# Editing a nanobody against a STAS/SEC14 domain-containing protein

The target was a STAS/SEC14 domain-containing protein from Gammaproteobacteria.

Target sequence: MPVKTVIDIEKNLVTHTINGGFGLVDIEPAWRAMLVDPKFQAGMNVLWDFRLGMQTSSFSADDMRHIVSMTAEHIKQRGAEYKLALLAPRDLYFGLSRMFEAYGDEIPIKIHAFRSMQEALDWLKE

Starting nanobody, numbered sequentially along its chain: DVQLQASGGGSVQAGGSLRLSCVASQNIEDIITAGWYRQVPGSQRERVALIMRDYLQYAGSVEGRFTISRDNAKNSIYLQMNNLKPEDSAVYYCRALKNGVYWGQGTQVTVSS

Predicted starting complex, target first:
């Protein structure tokens, strides 16, 4: 499974780190596993680190609606109004940014894309 | 395709109330999200209220004054706007996500001092 998840209660932050080939089949289970982790607390900020990721398939409009529907079903467990930082390498930045912006159009959270870990961490602290 | 029909705009004095209605052409029980947006000329549309399942969210500028609701039997989404201010003057649009994104046509709200 190419997604590793670390939950840091003191920083109020969940970090998903992607290493290798990934698609929705990898992202959704990591998201669901986070919800049942005993360290997780509703409304924690999240960082998706795709710097070592290789996207194996593009996300369709149906895939995005599925992710939004899953989020809506669990919105009370996940919480809202949190920050989602997307950390993406140069070749994935545009595609991932557009995908996450579409998600943010529906889900009441703050989303921002970064190429630098330091910038992402600084924004997550604000 | 879902068609959304927005209505209920008009002119009121500051401190007044209006209720906007958005009637859908299809059953709204399976709508993933619905919301009300507003736009003044020269600005981007701003989301003022969101309903997602049983979760409600409001822009800070309207919280405590506006209430979004839905009536599945009438295929309708409402925005109750109380204690209106001149700053609330805008064209208001309803939006829904179902099998795609659908927008209603705008309805003008004008709040005078």
């Amino acid at each position: 499974m190419p997604v590793k998840t670390v939950i840091d209660i003191e920083k109020n932050l969940v970090t998903h780190t992607i290493n290798g080939g990934f698609g929705l089949v990898d992202i959704e289970p990591a998201w669901r596993a986070m919800l049942v982790d005993p360290k997780f607390q509703a409304g924690m900020n999240v960082l998706w680190d795709f710097r070592l990721g290789m996207q194996t398939s593009s996300f369709s409009a149906d895939d995005m609606r599925h992710i939004v529907s899953m989020t809506a079903e669990h919105i009370k467990q996940r919480g809202a109004e949190y920050k989602l930082a997307l950390l993406a390498p140069r070749d994935l930045y545009f595609g991932l940014s557009r995908m996450f912006e579409a998600y943010g159009d529906e889900i009441p959270i703050k989303i921002h894309a970064f190429r630098s870990m330091q910038e992402a961490l600084d924004w997550l602290k604000e | 395709d879902v068609q959304l029909q927005a209505s209920g705009g008009g002119s009121v004095q500051a401190g007044g109330s209006l209720r906007l209605s958005c009637v859908a052409s299809q059953n709204i029980e399976d709508i993933i999200t619905a919301g009300w947006y507003r736009q003044v000329p020269g600005s981007q549309r701003e989301r003022v209220a969101l309903i997602m399942r049983d979760y409600l969210q409001y822009a800070g500028s309207v919280e405590g004054r506006f209430t979004i609701s839905r009536d599945n039997a009438k295929n309708s989404i409402y925005l109750q706007m109380n204690n209106l201010k001149p700053e609330d003057s805008a064209v208001y649009y309803c939006r829904a996500l179902k099998n795609g994104v659908y927008w209603g046509q705008g309805t003008q709200v004008t709040v005078s001092s």

Every structure and binding outcome here was a prediction from a modelled interface, not a measurement.

## Design 1: Thr33→Pro

With Thr33→Pro in place, the starting nanobody, our first reference, was predicted to remain by far the better binder. Thr33, in the binder's CDR1 loop, had hydrogen-bonded to target Glu106. Proline has no hydroxyl and restricts the backbone, and either could explain why the variant had no reliable placement on the target.

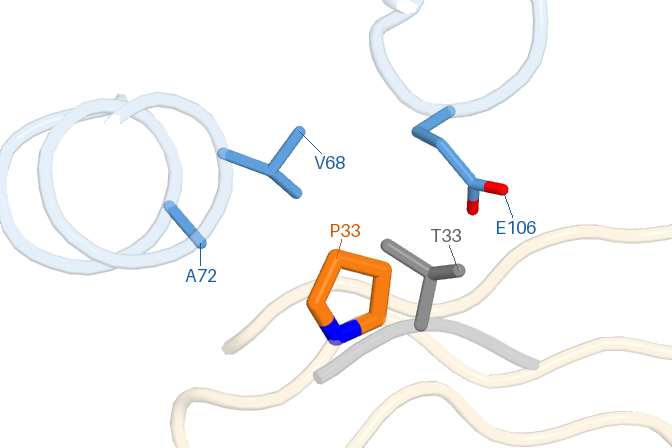
Thr33→Pro, with the old side chain gray, the new one orange, and target Val68, Ala72 and Glu106 blue. The close-ups each come from a single predicted structure, whose polar contacts are dashed; the text counts only contacts that most of the models share.

## Design 2: Ile32→Gln + Tyr55→Leu + Lys98→Gln

Ile32→Gln + Tyr55→Leu + Lys98→Gln greatly reduced predicted target engagement relative to the reference. Ile32 in CDR1 had rested against target Val68 and Ser69, and Tyr55 in CDR2 against target Ile75, Ala80 and Pro108. Lys98 in CDR3 had only grazed target Arg65. Lost hydrophobic packing was a plausible cause, but the variant's contacts were too uncertain to read.

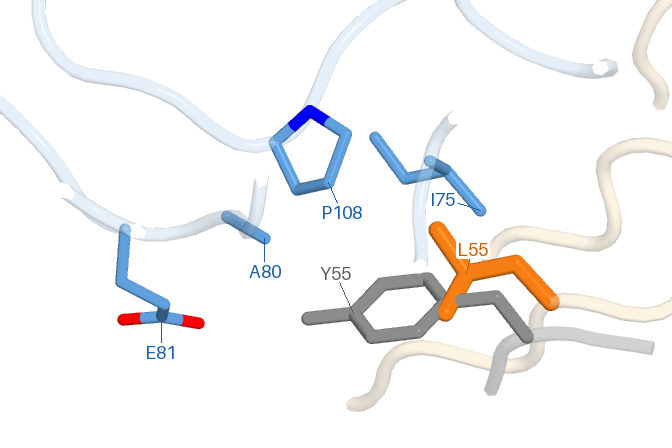
Tyr55→Leu beside target Ile75, Ala80, Glu81 and Pro108.

## Design 3: Arg53→Tyr + Leu97→Asn + Lys98→Glu

Grafting Arg53→Tyr + Leu97→Asn + Lys98→Glu onto the reference sharply loosened its modelled grip. Arg53 in CDR2 had hydrogen-bonded to target Ser69 and touched Ala72, while Leu97 in CDR3 had lain across target Arg65, Val68 and Glu106. No dependable complex emerged. Polar asparagine may have been a poor partner for the valine, though the edits could not be separated.

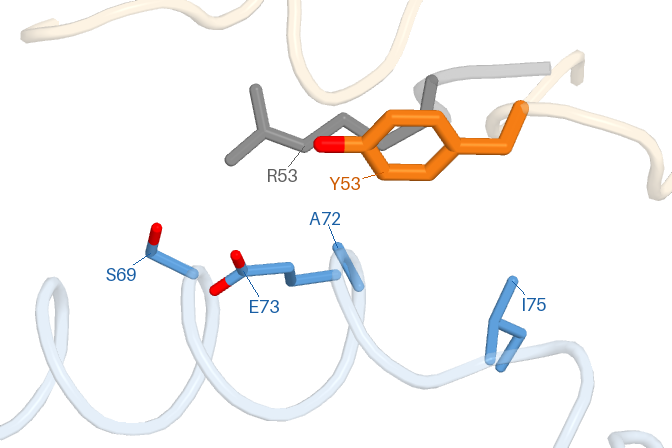
Arg53→Tyr beside target Ser69, Ala72, Glu73 and Ile75.

## Design 4: Met52→Ala

Met52→Ala was predicted to be a strongly affinity-reducing edit. This CDR2 methionine had bridged target Ala72 and Ile75, on a helix, and Ile107 and Pro108, on a loop. A long, flexible, nonpolar side chain suits such a patch. Alanine probably could not span it, and the binder's position became uncertain.

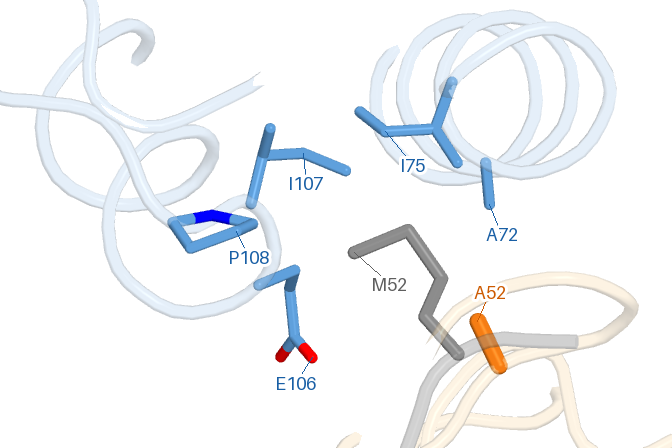
Met52→Ala among target Ala72, Ile75, Ile107 and Pro108.

## Design 5: Gln57→His

Once Gln57→His was made, the reference was outperformed as a predicted binder. Gln57 in CDR2 had hydrogen-bonded to target Glu81 and leaned on Pro108. Histidine kept both interactions and also lay against Glu81, although binder Tyr55 lost touch with target Pro108. A flat ring apparently added packing without sacrificing hydrogen bonding. This design became the reference.

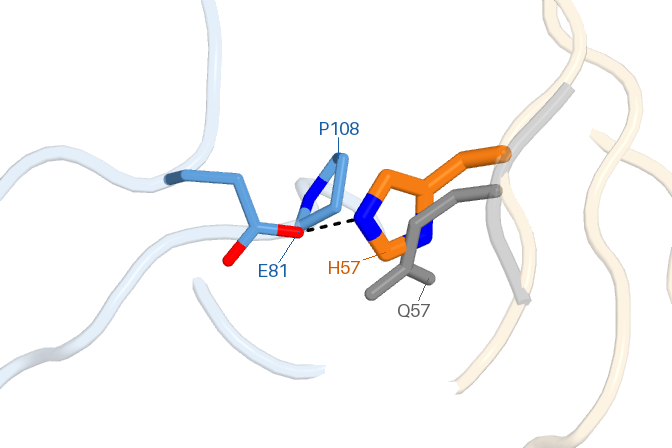
Gln57→His beside target Glu81 and Pro108.

## Design 6: Tyr55→Phe + Tyr58→Asp + Asn99→Asp

Under Tyr55→Phe + Tyr58→Asp + Asn99→Asp, computed engagement fell far below that of the reference. Binder Phe55 still met target Ile75, and position 58 in CDR2 made no lasting contact before or after. In CDR3, the backbone hydrogen bond from position 99 to target Arg65 faded to a glancing touch. That loss may have contributed, as may removal of the Tyr55 hydroxyl.

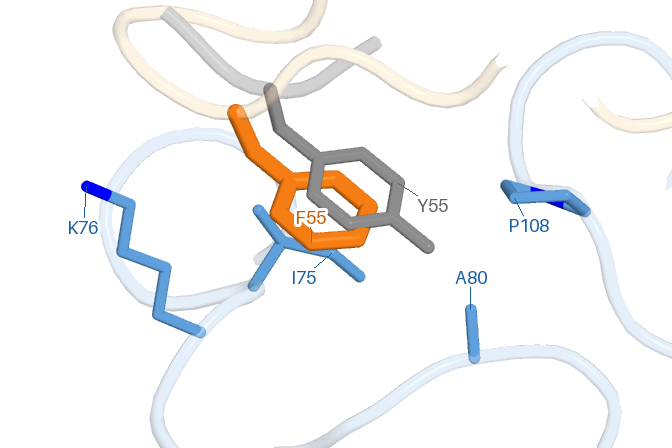
Tyr55→Phe beside target Ile75, Lys76, Ala80 and Pro108.

## Design 7: Ile32→Val + Leu50→Arg + Tyr55→Ser

Adding Ile32→Val + Leu50→Arg + Tyr55→Ser greatly weakened the reference's predicted hold. Binder Ile32 had touched target Arg65, Val68 and Ser69, Leu50 in CDR2 had met target Pro108, and Tyr55 had met target Ile75. Shrinking two side chains and charging the third probably disrupted nonpolar packing, but no trustworthy arrangement was found to confirm this.

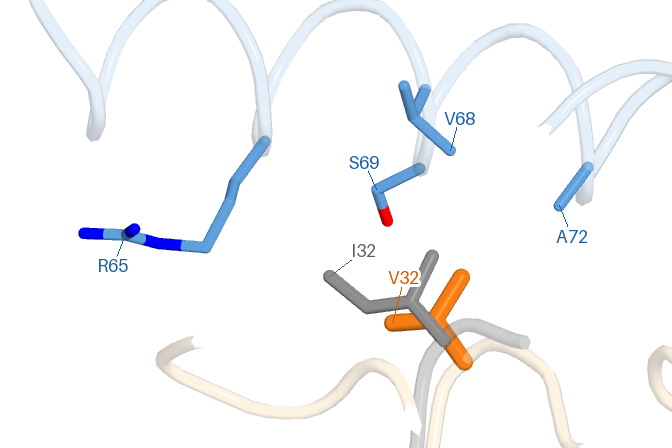
Ile32→Val, with the variant laid onto the reference's pose, near target Arg65, Val68, Ser69 and Ala72.

## Design 8: Tyr55→Gly + Leu97→Arg + Asn99→Val

The Tyr55→Gly + Leu97→Arg + Asn99→Val variant had lower predicted affinity than the reference. Binder Arg97 stayed against target Val68 and Glu106 and formed a salt bridge with the latter, but left Arg65. Gly55 scarcely reached target Ile75, and Val99 lacked the backbone hydrogen bond to target Arg65.

Elsewhere, binder Arg53 traded target Ala72 for a salt bridge with Glu73, and framework Arg47 moved its hydrogen bond from the backbone of target Asp105 to that of Gly104. The new charge pairs apparently did not repay the losses.

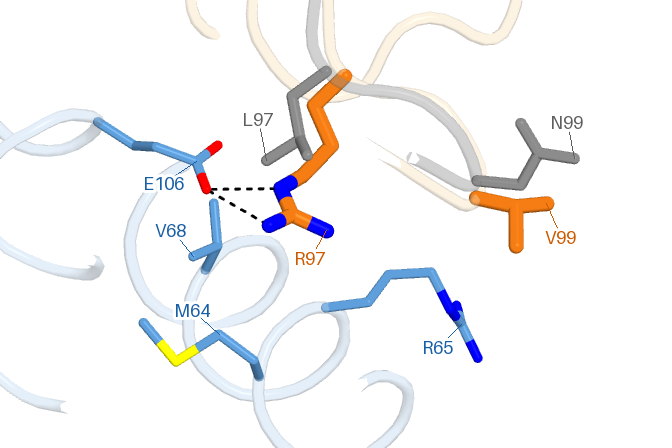
Leu97→Arg + Asn99→Val near target Met64, Arg65, Val68 and Glu106.

## Design 9: Ile32→Leu + Leu50→Gly + Gly100→Ala

Against Ile32→Leu + Leu50→Gly + Gly100→Ala, the reference was expected to bind much better. Binder Leu32 kept target Arg65 and Ser69 but lost Val68, Gly50 gave up target Pro108, and Ala100 in CDR3 lost a faint contact with target Arg65. Binder His57 also parted from target Glu81, while Arg47 gained a hydrogen bond to the target's Gly104 backbone. The damage seemed spread across the interface.

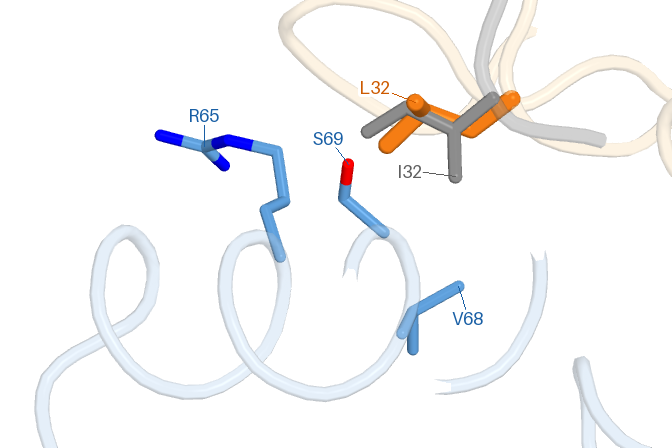
Ile32→Leu beside target Arg65, Val68 and Ser69.

## Design 10: Arg95→Trp

The effect of Arg95→Trp was a steep drop in predicted engagement. Arg95 in CDR3 had formed a salt bridge with target Glu106. Tryptophan is neutral and bulky, so lost charge pairing, crowding or both could explain why the binder found no convincing position.

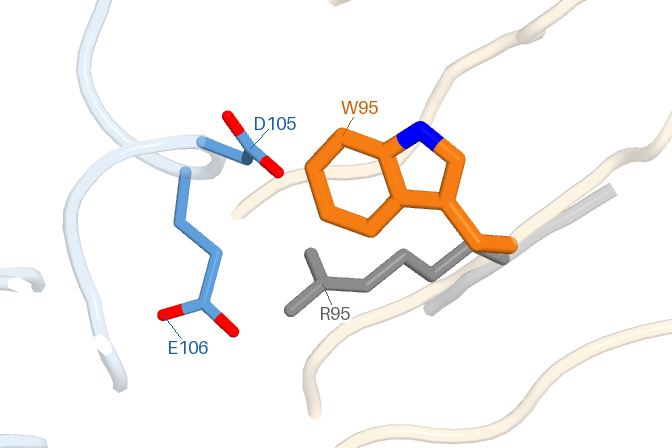
Arg95→Trp beside target Asp105 and Glu106.

## Design 11: Ile32→Ser + Arg53→Ile + Leu97→Tyr

Introducing Ile32→Ser + Arg53→Ile + Leu97→Tyr severely loosened the reference's modelled grip. All three binder residues had contacted the target's helical stretch from Arg65 to Ala72, with Ile32 and Leu97 sharing target Val68. Serine may have been too small there and tyrosine too large, although the new complex was too doubtful to check.

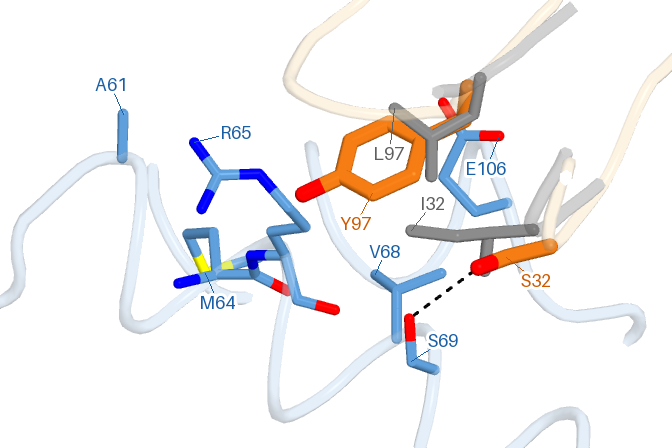
Leu97→Tyr + Ile32→Ser near target Arg65, Val68, Ser69 and Glu106.

## Design 12: Leu50→Gln + Asp54→Asn + Arg95→Phe

Leu50→Gln + Asp54→Asn + Arg95→Phe was computed to reduce affinity greatly. Asp54 in CDR2 had paired with target Lys76 at the start but had no stable partner in the reference. The likelier causes were a polar residue facing target Pro108 and the loss of the charge facing target Glu106. The variant's own contacts remained unresolved.

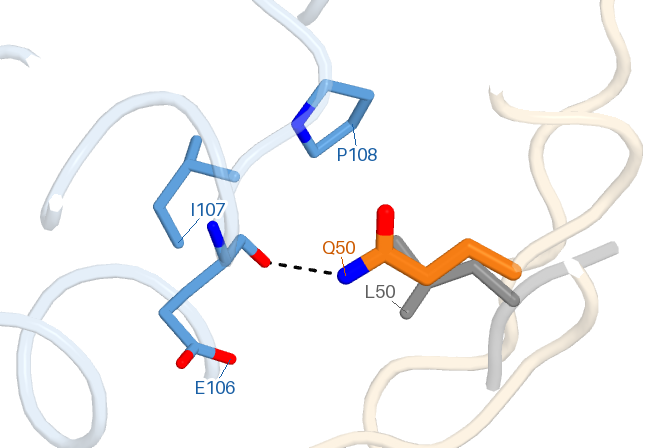
Leu50→Gln beside target Glu106, Ile107 and Pro108.

## Design 13: Arg53→Phe

With Arg53→Phe, the reference was roughly matched as a predicted binder. Phenylalanine gave up the hydrogen bond to target Ser69, kept the contact with Ala72 and added one with Glu73. Either the extra packing compensated or that bond had mattered little. The edit was not carried forward.

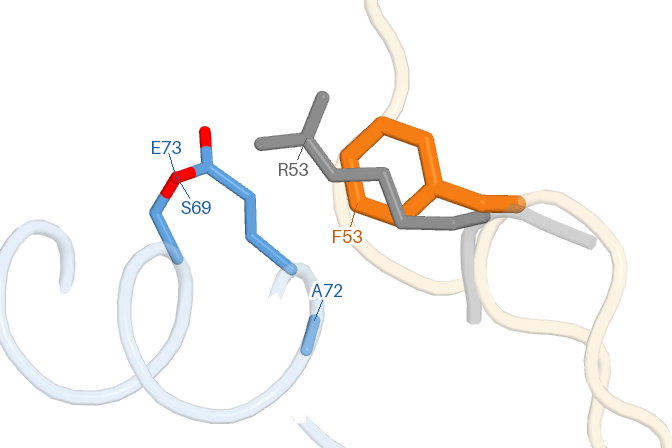
Arg53→Phe beside target Ser69, Ala72 and Glu73.

## Design 14: His57→Met + Arg95→His + Asn99→Lys

His57→Met + Arg95→His + Asn99→Lys left predicted engagement far below the reference's. No credible binding geometry was obtained. Methionine cannot donate histidine's hydrogen bond to target Glu81, and a short, mostly neutral histidine poorly replaces arginine opposite target Glu106. The new lysine may also have been repelled by target Arg65.

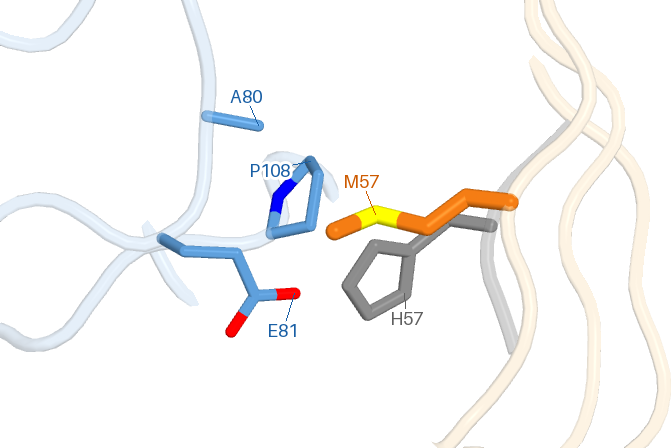
His57→Met beside target Ala80, Glu81 and Pro108.

## Design 15: Met52→Ala + Arg53→Gly + Asn99→Asp

Grafting Met52→Ala + Arg53→Gly + Asn99→Asp onto the reference greatly weakened its computed hold. Binder Met52 had covered target Ala72 and Ile75, whereas alanine merely brushed Ala72, and Gly53 lost both target Ser69 and Ala72. Binder Asp99 kept the backbone hydrogen bond to target Arg65, so the shortened CDR2 side chains were the likelier cause, consistent with design 4.

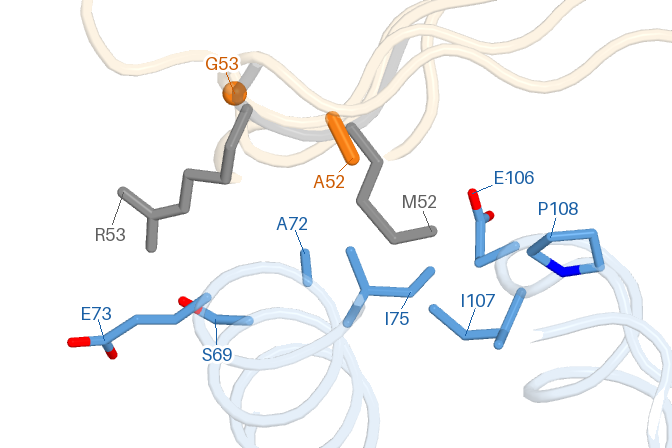
Met52→Ala + Arg53→Gly near target Ser69, Ala72, Ile75 and Pro108.

## Design 16: Asp54→His + Tyr55→Arg + Asn99→Ile

The Asp54→His + Tyr55→Arg + Asn99→Ile variant showed a large loss of predicted affinity. Binder Tyr55 had rested on target Ile75, and Asn99 had bonded through its backbone to target Arg65. Removing an acid and adding arginine near target Lys76 may have been unfavorable, but the variant could not be placed reliably.

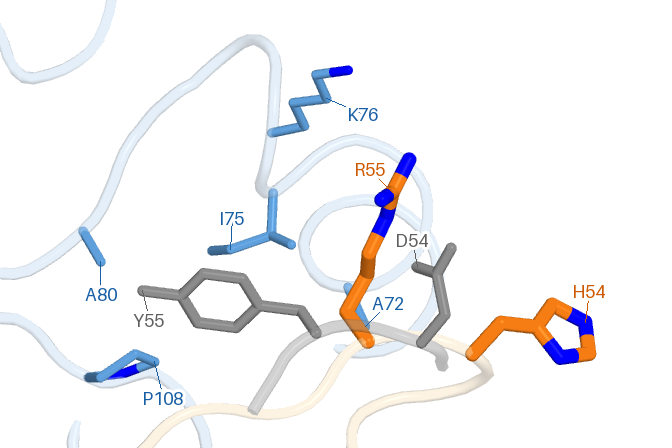
Tyr55→Arg + Asp54→His near target Ile75, Lys76 and Ala80.

## Design 17: Leu50→Thr

After Leu50→Thr, the reference remained the better predicted binder. Threonine, shorter and more polar than leucine, no longer held contact with target Pro108. Binder Arg47 gained a hydrogen bond to the backbone of target Gly104, which apparently did not compensate. This single edit suggested that position 50 needed nonpolar reach.

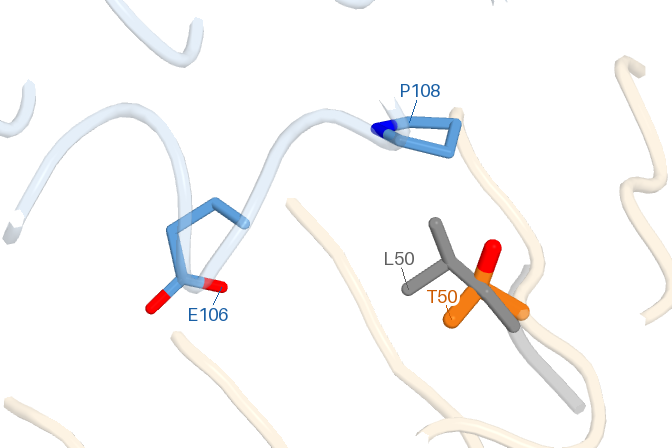
Leu50→Thr beside target Glu106 and Pro108.

## Design 18: His57→Trp + Tyr58→Asp + Asn99→Asp

His57→Trp + Tyr58→Asp + Asn99→Asp improved predicted engagement relative to the reference. Like histidine, binder Trp57 hydrogen-bonded to target Glu81 and lay against Glu81 and Pro108. Asp58 had no persistent target partner, and Asp99 retained the backbone hydrogen bond to target Arg65.

These unchanged partners did not explain the gain. The larger indole ring may have covered the target more fully, especially as both aspartates had appeared in the unsuccessful design 6, but no variant isolated it. All three edits entered the new reference.

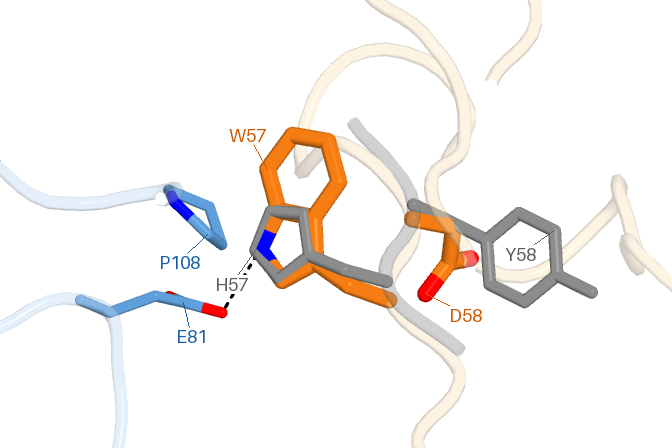
His57→Trp + Tyr58→Asp with target Glu81 and Pro108.

## Design 19: Leu50→Lys + Arg95→His + Lys98→Gln

Adding Leu50→Lys + Arg95→His + Lys98→Gln sharply loosened the reference's modelled grip. Binder Lys50 left target Pro108 for a salt bridge with Glu106, which His95 now hardly reached. Position 98 still only skimmed target Arg65.

Binder Arg47 and Met52 also lost target Pro108, and Trp57 lost its hydrogen bond to target Glu81. New hydrogen bonds joined binder Tyr37 to target Asp105 and binder Tyr55 to target Glu81, and Met52 reached target Ile107. Neither these nor the relocated salt bridge seemed to make up for what was lost.

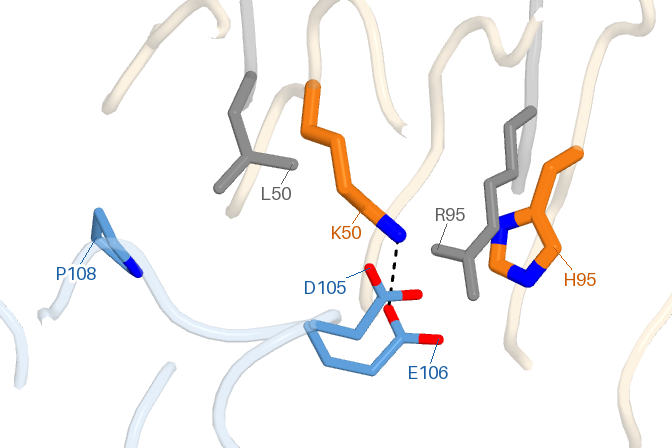
Leu50→Lys + Arg95→His near target Asp105, Glu106 and Pro108.

## The best design

Design 18 was the best overall and was predicted to bind far better than the starting nanobody. It carried Gln57→Trp + Tyr58→Asp + Asn99→Asp, with position 57 reached by way of histidine, and its interface was modelled with confidence.

Final sequence: DVQLQASGGGSVQAGGSLRLSCVASQNIEDIITAGWYRQVPGSQRERVALIMRDYLWDAGSVEGRFTISRDNAKNSIYLQMNNLKPEDSAVYYCRALKDGVYWGQGTQVTVSS

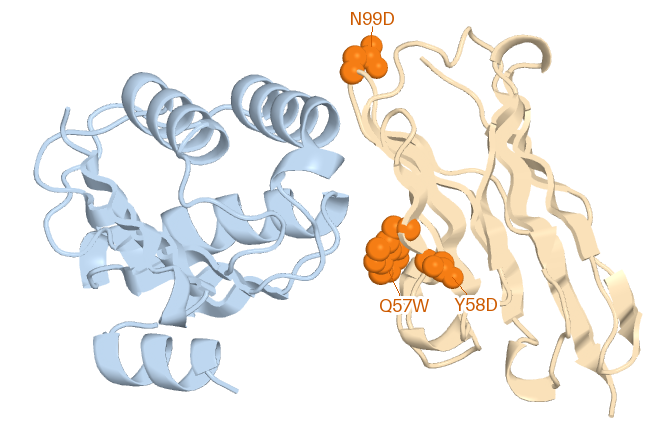
The whole final complex, with the target pale blue, the binder pale orange and the side chains that differ from the start as orange spheres.

## What this target wanted from a binder

The predictions favored nonpolar coverage of target Ala72, Ile75 and Pro108 by CDR2. Binder Met52 and Leu50 supplied the reach, and shortening either alone was costly. At binder position 57, they favored a ring able to lie against target Pro108 while donating a hydrogen bond to Glu81. Position 53 accepted arginine or phenylalanine about equally.

Opposite target Glu106, they favored keeping the hydroxyl of binder Thr33 and the long, positive side chain of Arg95. Aliphatic Ile32 and Leu97 against target Val68, aromatic Tyr55 against target Ile75, and the backbone hydrogen bond from position 99 to target Arg65 also looked worth keeping, though that evidence came only from combined edits.

The changes to avoid, on these predictions, were proline at binder position 33, replacement of Arg95, and small or polar side chains at the hydrophobic contacts. Designs that gained salt bridges while giving up existing packing were predicted to bind less well.